The surface this binder covers is mostly helical, running from a patch of leucines past a tyrosine and a band of charged side chains to a polar region rich in serine. It belongs to an HTH marR-type domain-containing protein.

Target sequence: MSEHEAITVGGGPEQVGLSFLTAAYGVREEVDRSMLSAAGLSLSRTKVLQVLAARGALHQAQLADALGQAPRSVTQMVAGLERIGLVARAEDADDRRRKTVSLTDQGRTTLAAAEQAGTHTLRRLFGSLDSQQLTSLRALLAHLDAALER

Starting binder: AREQLLEVRANIDERDPRDSAYALRRVLRDGGRENDRIVMAYVGFYDAVEINEDAPDEELRAIGRSAIEDALGRLQ

Modelled complex:
Amino acid sequence: MSEHEAITVGGGPEQVGLSFLTAAYGVREEVDRSMLSAAGLSLSRTKVLQVLAARGALHQAQLADALGQAPRSVTQMVAGLERIGLVARAEDADDRRRKTVSLTDQGRTTLAAAEQAGTHTLRRLFGSLDSQQLTSLRALLAHLDAALER
Amino acid sequence: AREQLLEVRANIDERDPRDSAYALRRVLRDGGRENDRIVMAYVGFYDAVEINEDAPDEELRAIGRSAIEDALGRLQ
């Protein structure tokens, strides 16, 4: 990651927004790369396991809703995760039209490794900021979150 | 930035689509005022690769080529 000081530019808020978007995607890319290297899990697959760890077994439709993803995409991700033993699918005994997805023991172990890698990466990327810088960044991000809710 | 986009395009058929998306971000670090088009190409390609990682590589490469061509066409 660049340690260069901020460059003053003549552009308006849209140029700052493009820089923010680029940096955010760069952080996402670094986390994704770290999780793949440490646990063999992409960020997207890690999110699937995180939802299951937090909520327990879910029907695939509930999982798609929680992830904000198209049902077809979630079905394909679940199939991939099942093939490598990280989740299991079962028909609901009371509703055979629905399949539940649950985290396996191997899935829990792999998720823990991916989360540790992600946390380590974020500490590395943001660890050069002092507490005042982190506080200012947090406030700016909260302002943006509020603007997005309007 | 044009030369670096051409390099990414030249290697896209030989490279893992994820690595091609990573290479596209490096072009952004060297870009100037043309960054907005390169940003959109990068964002779109990386999202496709990351969200659709189980899609065939050639499908993802086609998305990357289209994004790069759009960026190149708008640079001049």

All structures and effects on binding here are a model's predictions, presumably reasonable but never measured. The binder's third helix lies along the target's L18, L21, Y25 and R28, its second helix faces the target's T22, E29 and R33, and a loop reaches the target's S42 and R45. Each mutant is built from and compared with the working design, the best one so far.

The first mutant is R25->G, in the binder's second helix, where the arginine lies against the target's G26 and forms a salt bridge with its E29. The substitution is predicted to be advantageous and enters the working design. Glycine only grazes E29, but the binder's R29 takes over the salt bridge, while the binder's Y46 loses a hydrogen bond to the target's D32. Removing the side chain may let the helix settle more comfortably without giving up the charge pairing.

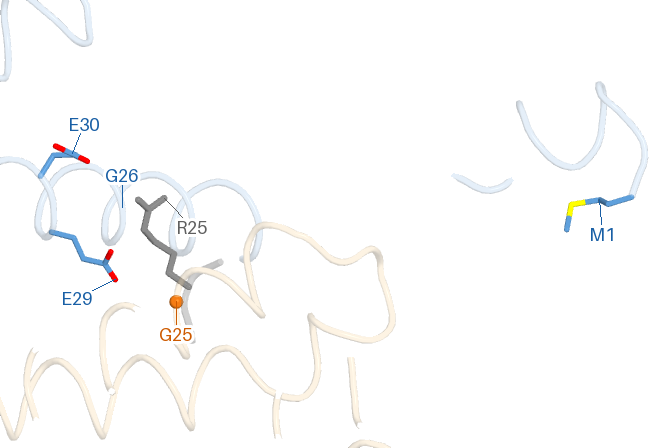
R25->G near the target's G26, E29 and E30, with the old side chain gray, the new one orange and target residues blue. Only one of the repeated predictions is pictured each time, with dashes for its possible hydrogen bonds; the text counts only contacts that most of the models share.

In the binder's loop, E53->W replaces a glutamate that hydrogen-bonds to the target's S42 and pairs with its R45. This is predicted to be damaging. Tryptophan rests against the target's L36, S42 and R45 but makes neither polar bond, and the binder's R18 loses hold of the target's D32 and L36. Added surface seems a poor exchange for matched charges here.

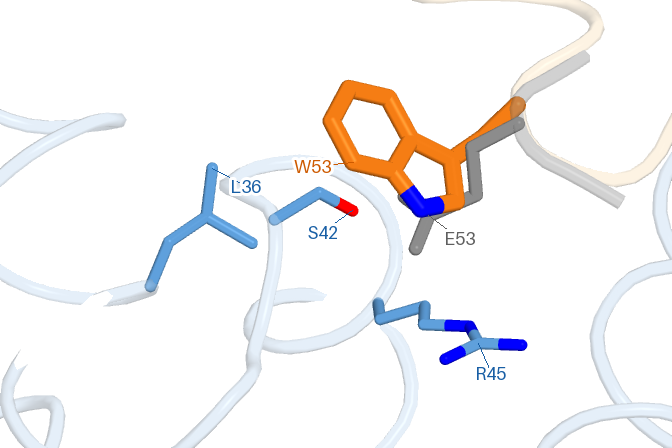
E53->W beside the target's L36, S42 and R45.

Y42->R changes a third-helix tyrosine that lies against the target's Y25 and hydrogen-bonds to its E29. The prediction is severely damaging, and the binder can no longer be placed reliably. There are thus no new contacts to interpret, though a flexible arginine may be a poor stand-in for a flat, rigid ring.

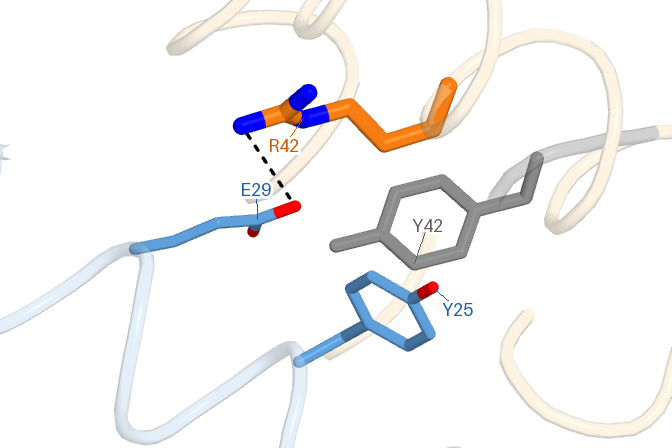
Y42->R with the target's Y25 and E29.

Next door, V43->I enlarges a valine nestled against the target's L21 and Y25. It is predicted to be tolerated, with no real gain, and is not kept. Isoleucine touches the same residues, suggesting that either branched hydrophobic side chain suits the spot.

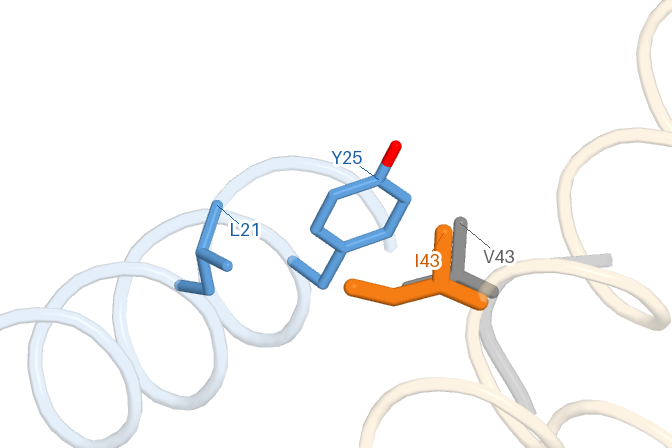
V43->I against the target's L21 and Y25.

M40->F alters a third-helix methionine that only brushes the target's L21. The mutant is predicted to be essentially neutral, so methionine stays. The ring meets the target's L18 and L21, but more hydrophobic contact does not automatically improve a design.

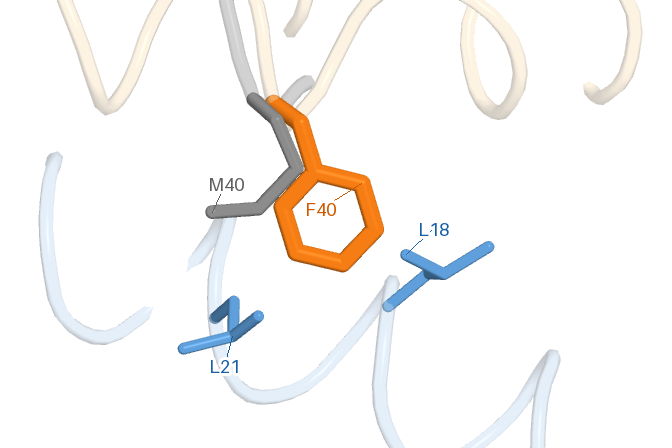
M40->F next to the target's L18 and L21.

One mutant combines R29->H, V39->Y and D47->L. The binder's R29 pairs with the target's E29, its V39 touches the target's L18, and its D47 both hydrogen-bonds to the target's Y25 and pairs with the target's R28. Together the substitutions are predicted to be very damaging, leaving the binder's position uncertain. Lost charge pairs or crowding by the tyrosine could be responsible, and the effects cannot be separated.

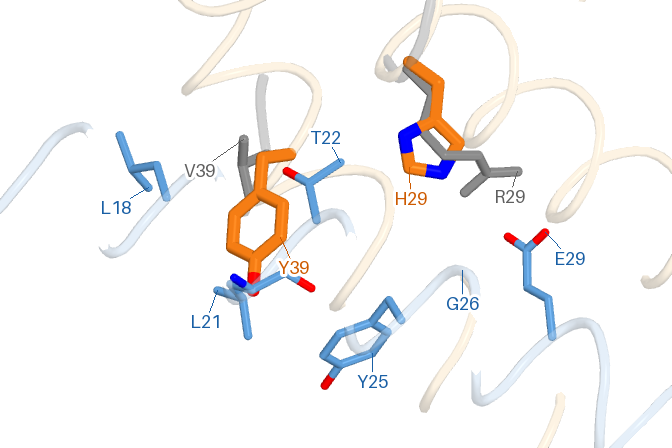
V39->Y and R29->H, laid onto the earlier design's pose, with the target's L18, L21, T22, Y25, G26 and E29.

Near the end of the third helix, E50->D shortens a glutamate that hydrogen-bonds to the target's S44 and sits close to the like-charged D32. Aspartate is predicted to be advantageous and is carried forward. It keeps a hydrogen bond to S44 and remains near D32, but also forms a salt bridge with the target's R28, which glutamate had lost in the working design. The shorter side chain probably positions the same charge better.

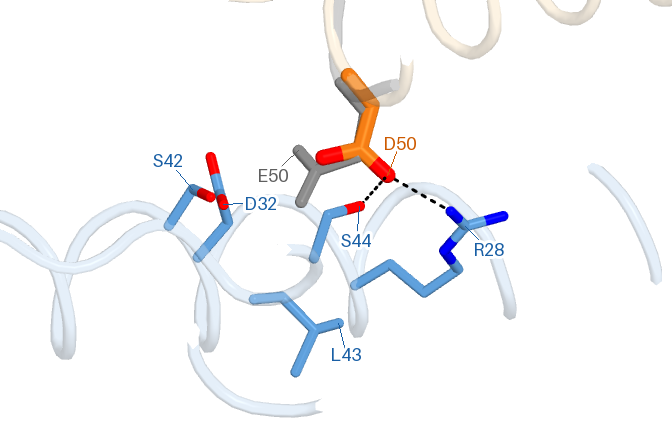
E50->D among the target's R28, D32, S42, L43 and S44.

V43->I, Y46->W and I51->E come together. Beforehand, the binder's V43 touches the target's L21 and Y25, its Y46 lies across the target's Y25, R28 and E29, and its I51 meets the target's Q69. The combination is predicted to be advantageous, and all three join the working design. Isoleucine keeps valine's partners, tryptophan extends its reach to the target's D32, and glutamate lightly contacts the target's S44, Q69, S73 and M77. The broader ring may cover this patch better, and V43->I alone was neutral earlier, but no single substitution can take the credit.

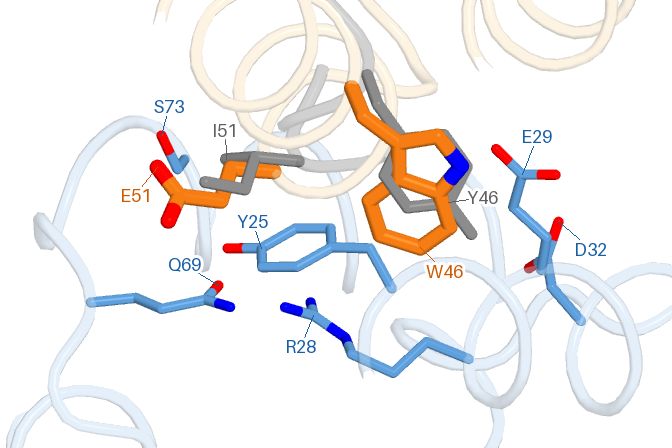
Y46->W and I51->E with the target's Y25, R28, E29, D32, Q69 and S73.

D50->L puts a hydrophobic side chain where the binder's aspartate pairs with the target's R28 and hydrogen-bonds to its S44, close to its D32. The modelled effect is damaging. Only the backbone hydrogen bond to S44 survives at this position, though the binder's E53 gains a bond to that serine. Escaping repulsion from D32 apparently does not repay the loss of a well-placed carboxylate.

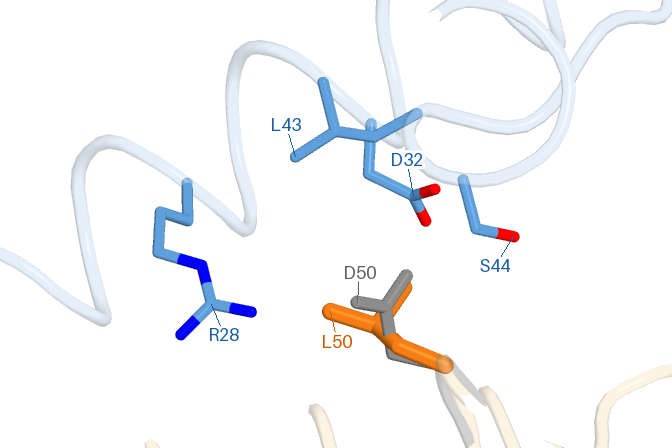
D50->L beside the target's R28, D32, L43 and S44.

Another mutant carries D36->A, Y42->R and A55->S. The binder's D36 rests on the target's L18, its Y42 engages the target's Y25 and E29, and its A55 has no lasting partner. This set is predicted to be damaging. Alanine still touches L18 and serine hydrogen-bonds to the target's Q76, but arginine merely skims the target's T22. The binder's L28 and R29 also lose their contacts with the target's T22 and E29, respectively. Disruption around position 42 is plausible, though not isolated here.

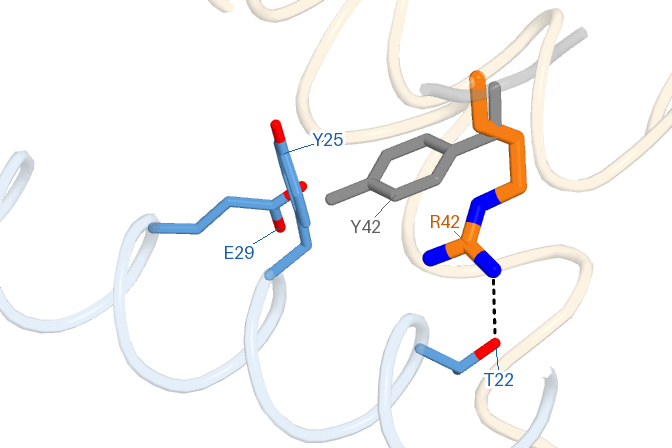
Y42->R with the target's T22, Y25 and E29.

M40->F, Y42->R and S66->R pair the same substitution at the tyrosine that holds the target's Y25 and E29 with changes at two binder positions now lacking stable target contact. Again the predicted result is damaging. R42 lies against Y25, pairs with E29 and hydrogen-bonds to the backbone of the target's T22. Phenylalanine grazes the target's L21, and the binder's R66, in the fourth helix, stays clear. The new contacts look reasonable and do not explain the decline.

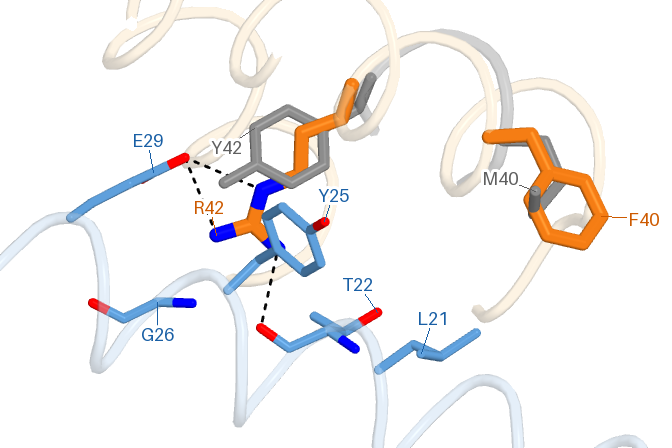
Y42->R and M40->F near the target's L21, T22, Y25, G26 and E29.

By itself, D36->A trims the third-helix aspartate lying against the target's L18. It is predicted to be damaging. Alanine keeps that contact, and the binder's R33 gains one with the target's T22, so the interface offers no clear reason. Aspartate might help stabilize the start of its own helix.

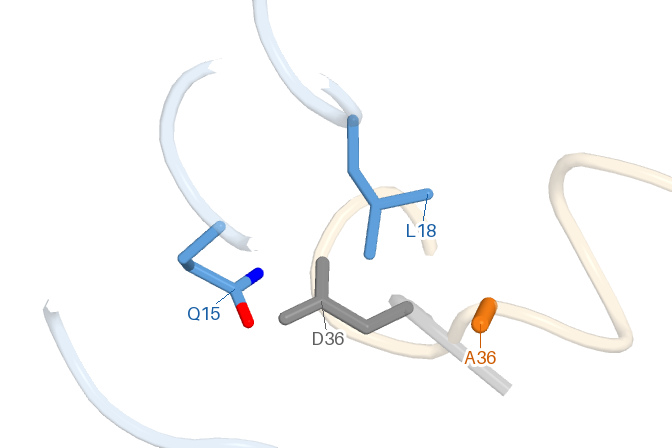
D36->A beside the target's Q15 and L18.

Y22->R, I43->V and W46->F span both contacting helices. The binder's Y22 lies against the target's E29 and R33 and hydrogen-bonds to D32 and the R33 backbone. Its I43 touches the target's L21 and Y25, and its W46 covers the target's Y25, R28, E29 and D32. The mutant is predicted to be strongly damaging. Arginine retains only the E29 contact, phenylalanine falls short of D32, and valine keeps both partners. The binder's N52 and D54 also let go of the target's S73 and Q76. Weaker coverage around D32 is a likely contributor, with the blame undivided.

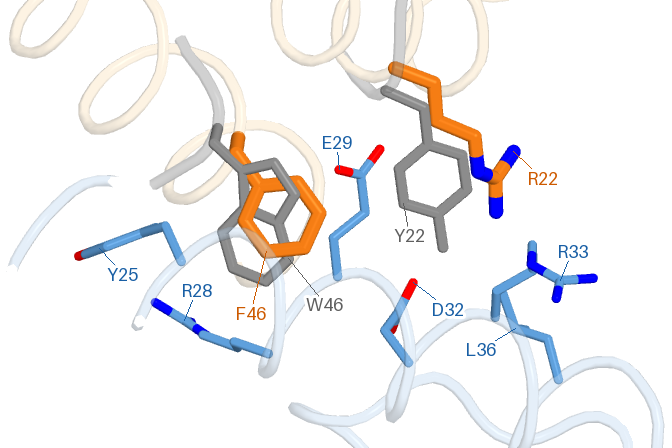
W46->F and Y22->R with the target's Y25, R28, E29, D32, R33 and L36.

Y42->R now appears alone in the current working design, removing the ring that meets the target's Y25 and hydrogen-bonds to its E29. The substitution is predicted to be severely damaging. Arginine touches Y25 and forms a salt bridge with E29, yet the binder's V39, N52 and D54 lose contact with the target's L18, S73 and Q76, respectively. Every mutant with this arginine has fared worse, suggesting that tyrosine's shape matters more than an opposite charge.

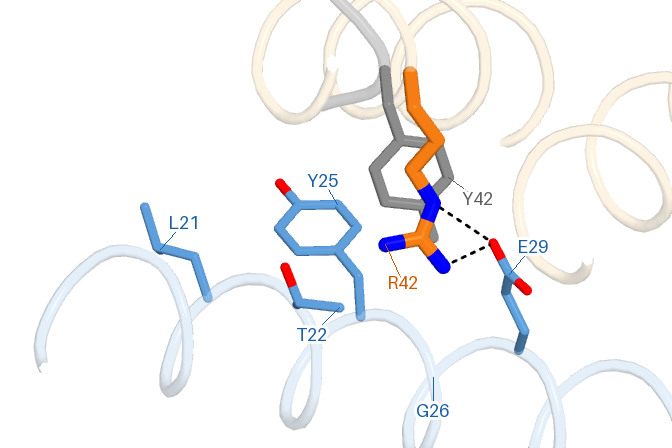
Y42->R with the target's L21, T22, Y25, G26 and E29.

D30->N removes a charge from a second-helix residue with no persistent target contact. Modelling finds it damaging. Asparagine makes no lasting contact either, while the binder's distant N52 and D54 lose the target's S73 and Q76. The cause is unclear and may lie within the binder itself.

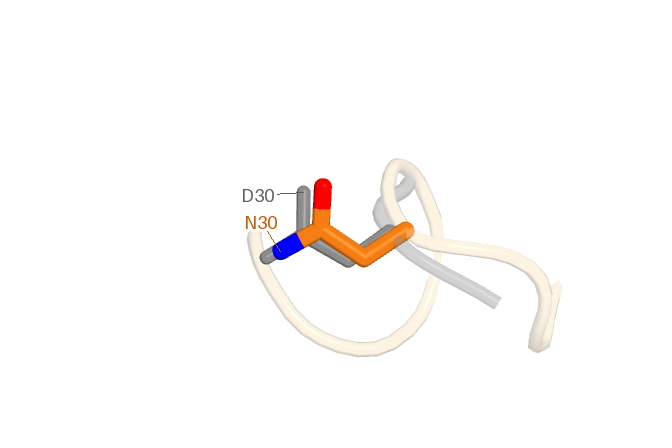
D30->N, with no target residue close enough to be drawn.

L28->A shrinks a second-helix leucine that sits against the target's T22. This is predicted to be damaging too. Alanine scarcely reaches T22, so leucine's bulk probably helps fill the space between the proteins.

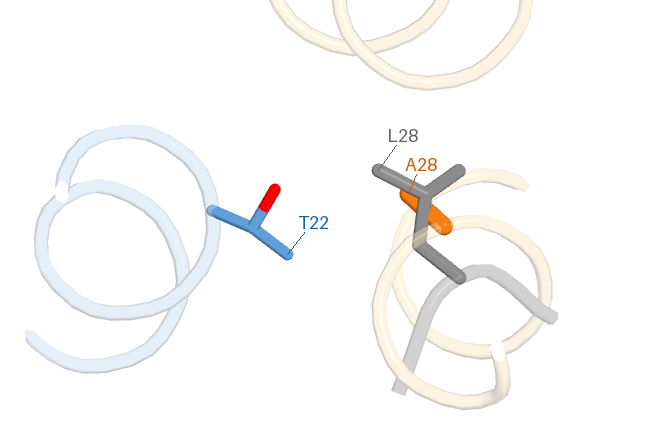
L28->A facing the target's T22.

M40->F returns alone, with the methionine now making no consistent target contact. This time the substitution is predicted to be damaging. The ring only brushes the target's L18 and L21, where earlier it made fuller contact. The intervening substitutions may have changed its fit, so tolerance in one design need not carry over to another.

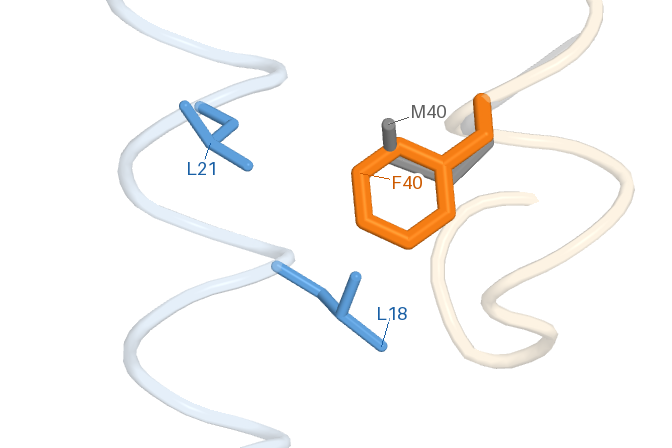
M40->F near the target's L18 and L21.

G25->A adds a methyl group where the binder's glycine just grazes the target's E29. Small as it is, the change is predicted to be highly damaging. Alanine makes the same faint contact, which does not explain the drop. Since glycine also outperformed arginine, any side chain here may hinder a close approach of the helices.

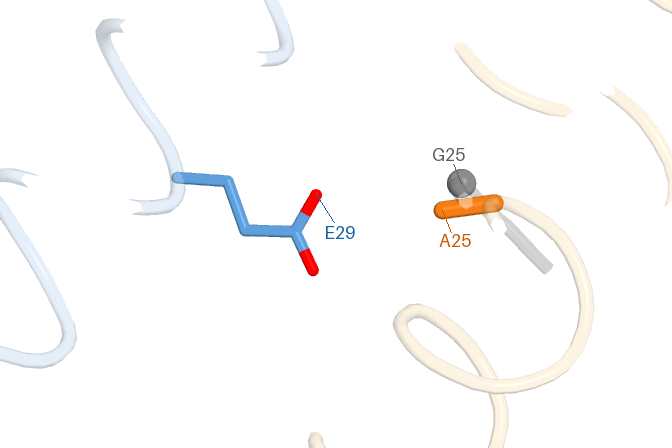
G25->A beside the target's E29.

The best design overall carries R25->G, V43->I, Y46->W, E50->D and I51->E. It is predicted to be far better than the start, with a confidently modelled interface.

Final binder: AREQLLEVRANIDERDPRDSAYALGRVLRDGGRENDRIVMAYIGFWDAVDENEDAPDEELRAIGRSAIEDALGRLQ

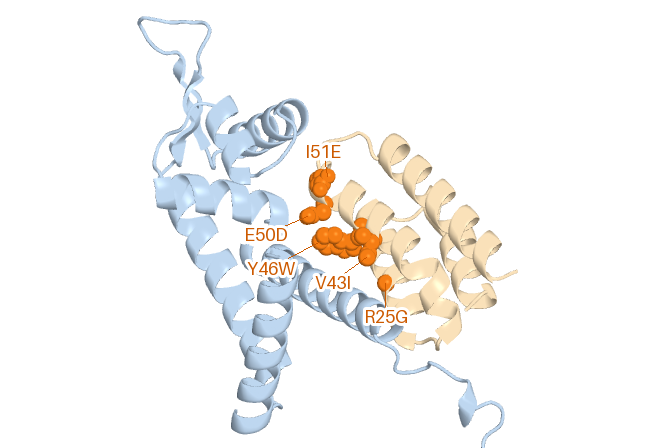
The final complex, with the target pale blue, the binder pale orange and side chains that differ from the start as orange spheres.

The predictions favor a binder that covers the target's Y25 to R33 stretch with aromatic side chains: tyrosine at binder position 42 and, on evidence from combined substitutions, tyrosine at 22 and tryptophan at 46. Nearby, they favor glycine at binder position 25, leucine at 28 against the target's T22, and valine or isoleucine at 43 against the target's L21 and Y25. The polar end prefers acids, with aspartate at binder position 50 for the target's R28 and S44, and glutamate at 53 for the target's S42 and R45. The binder's R29 and D47 supply further salt bridges, though neither was changed alone, and its D30 and D36 are worth keeping for less obvious reasons. The changes to avoid are a side chain at binder position 25, arginine at 42, phenylalanine at 40 in the final setting, and hydrophobic replacements for the acids at 50 and 53.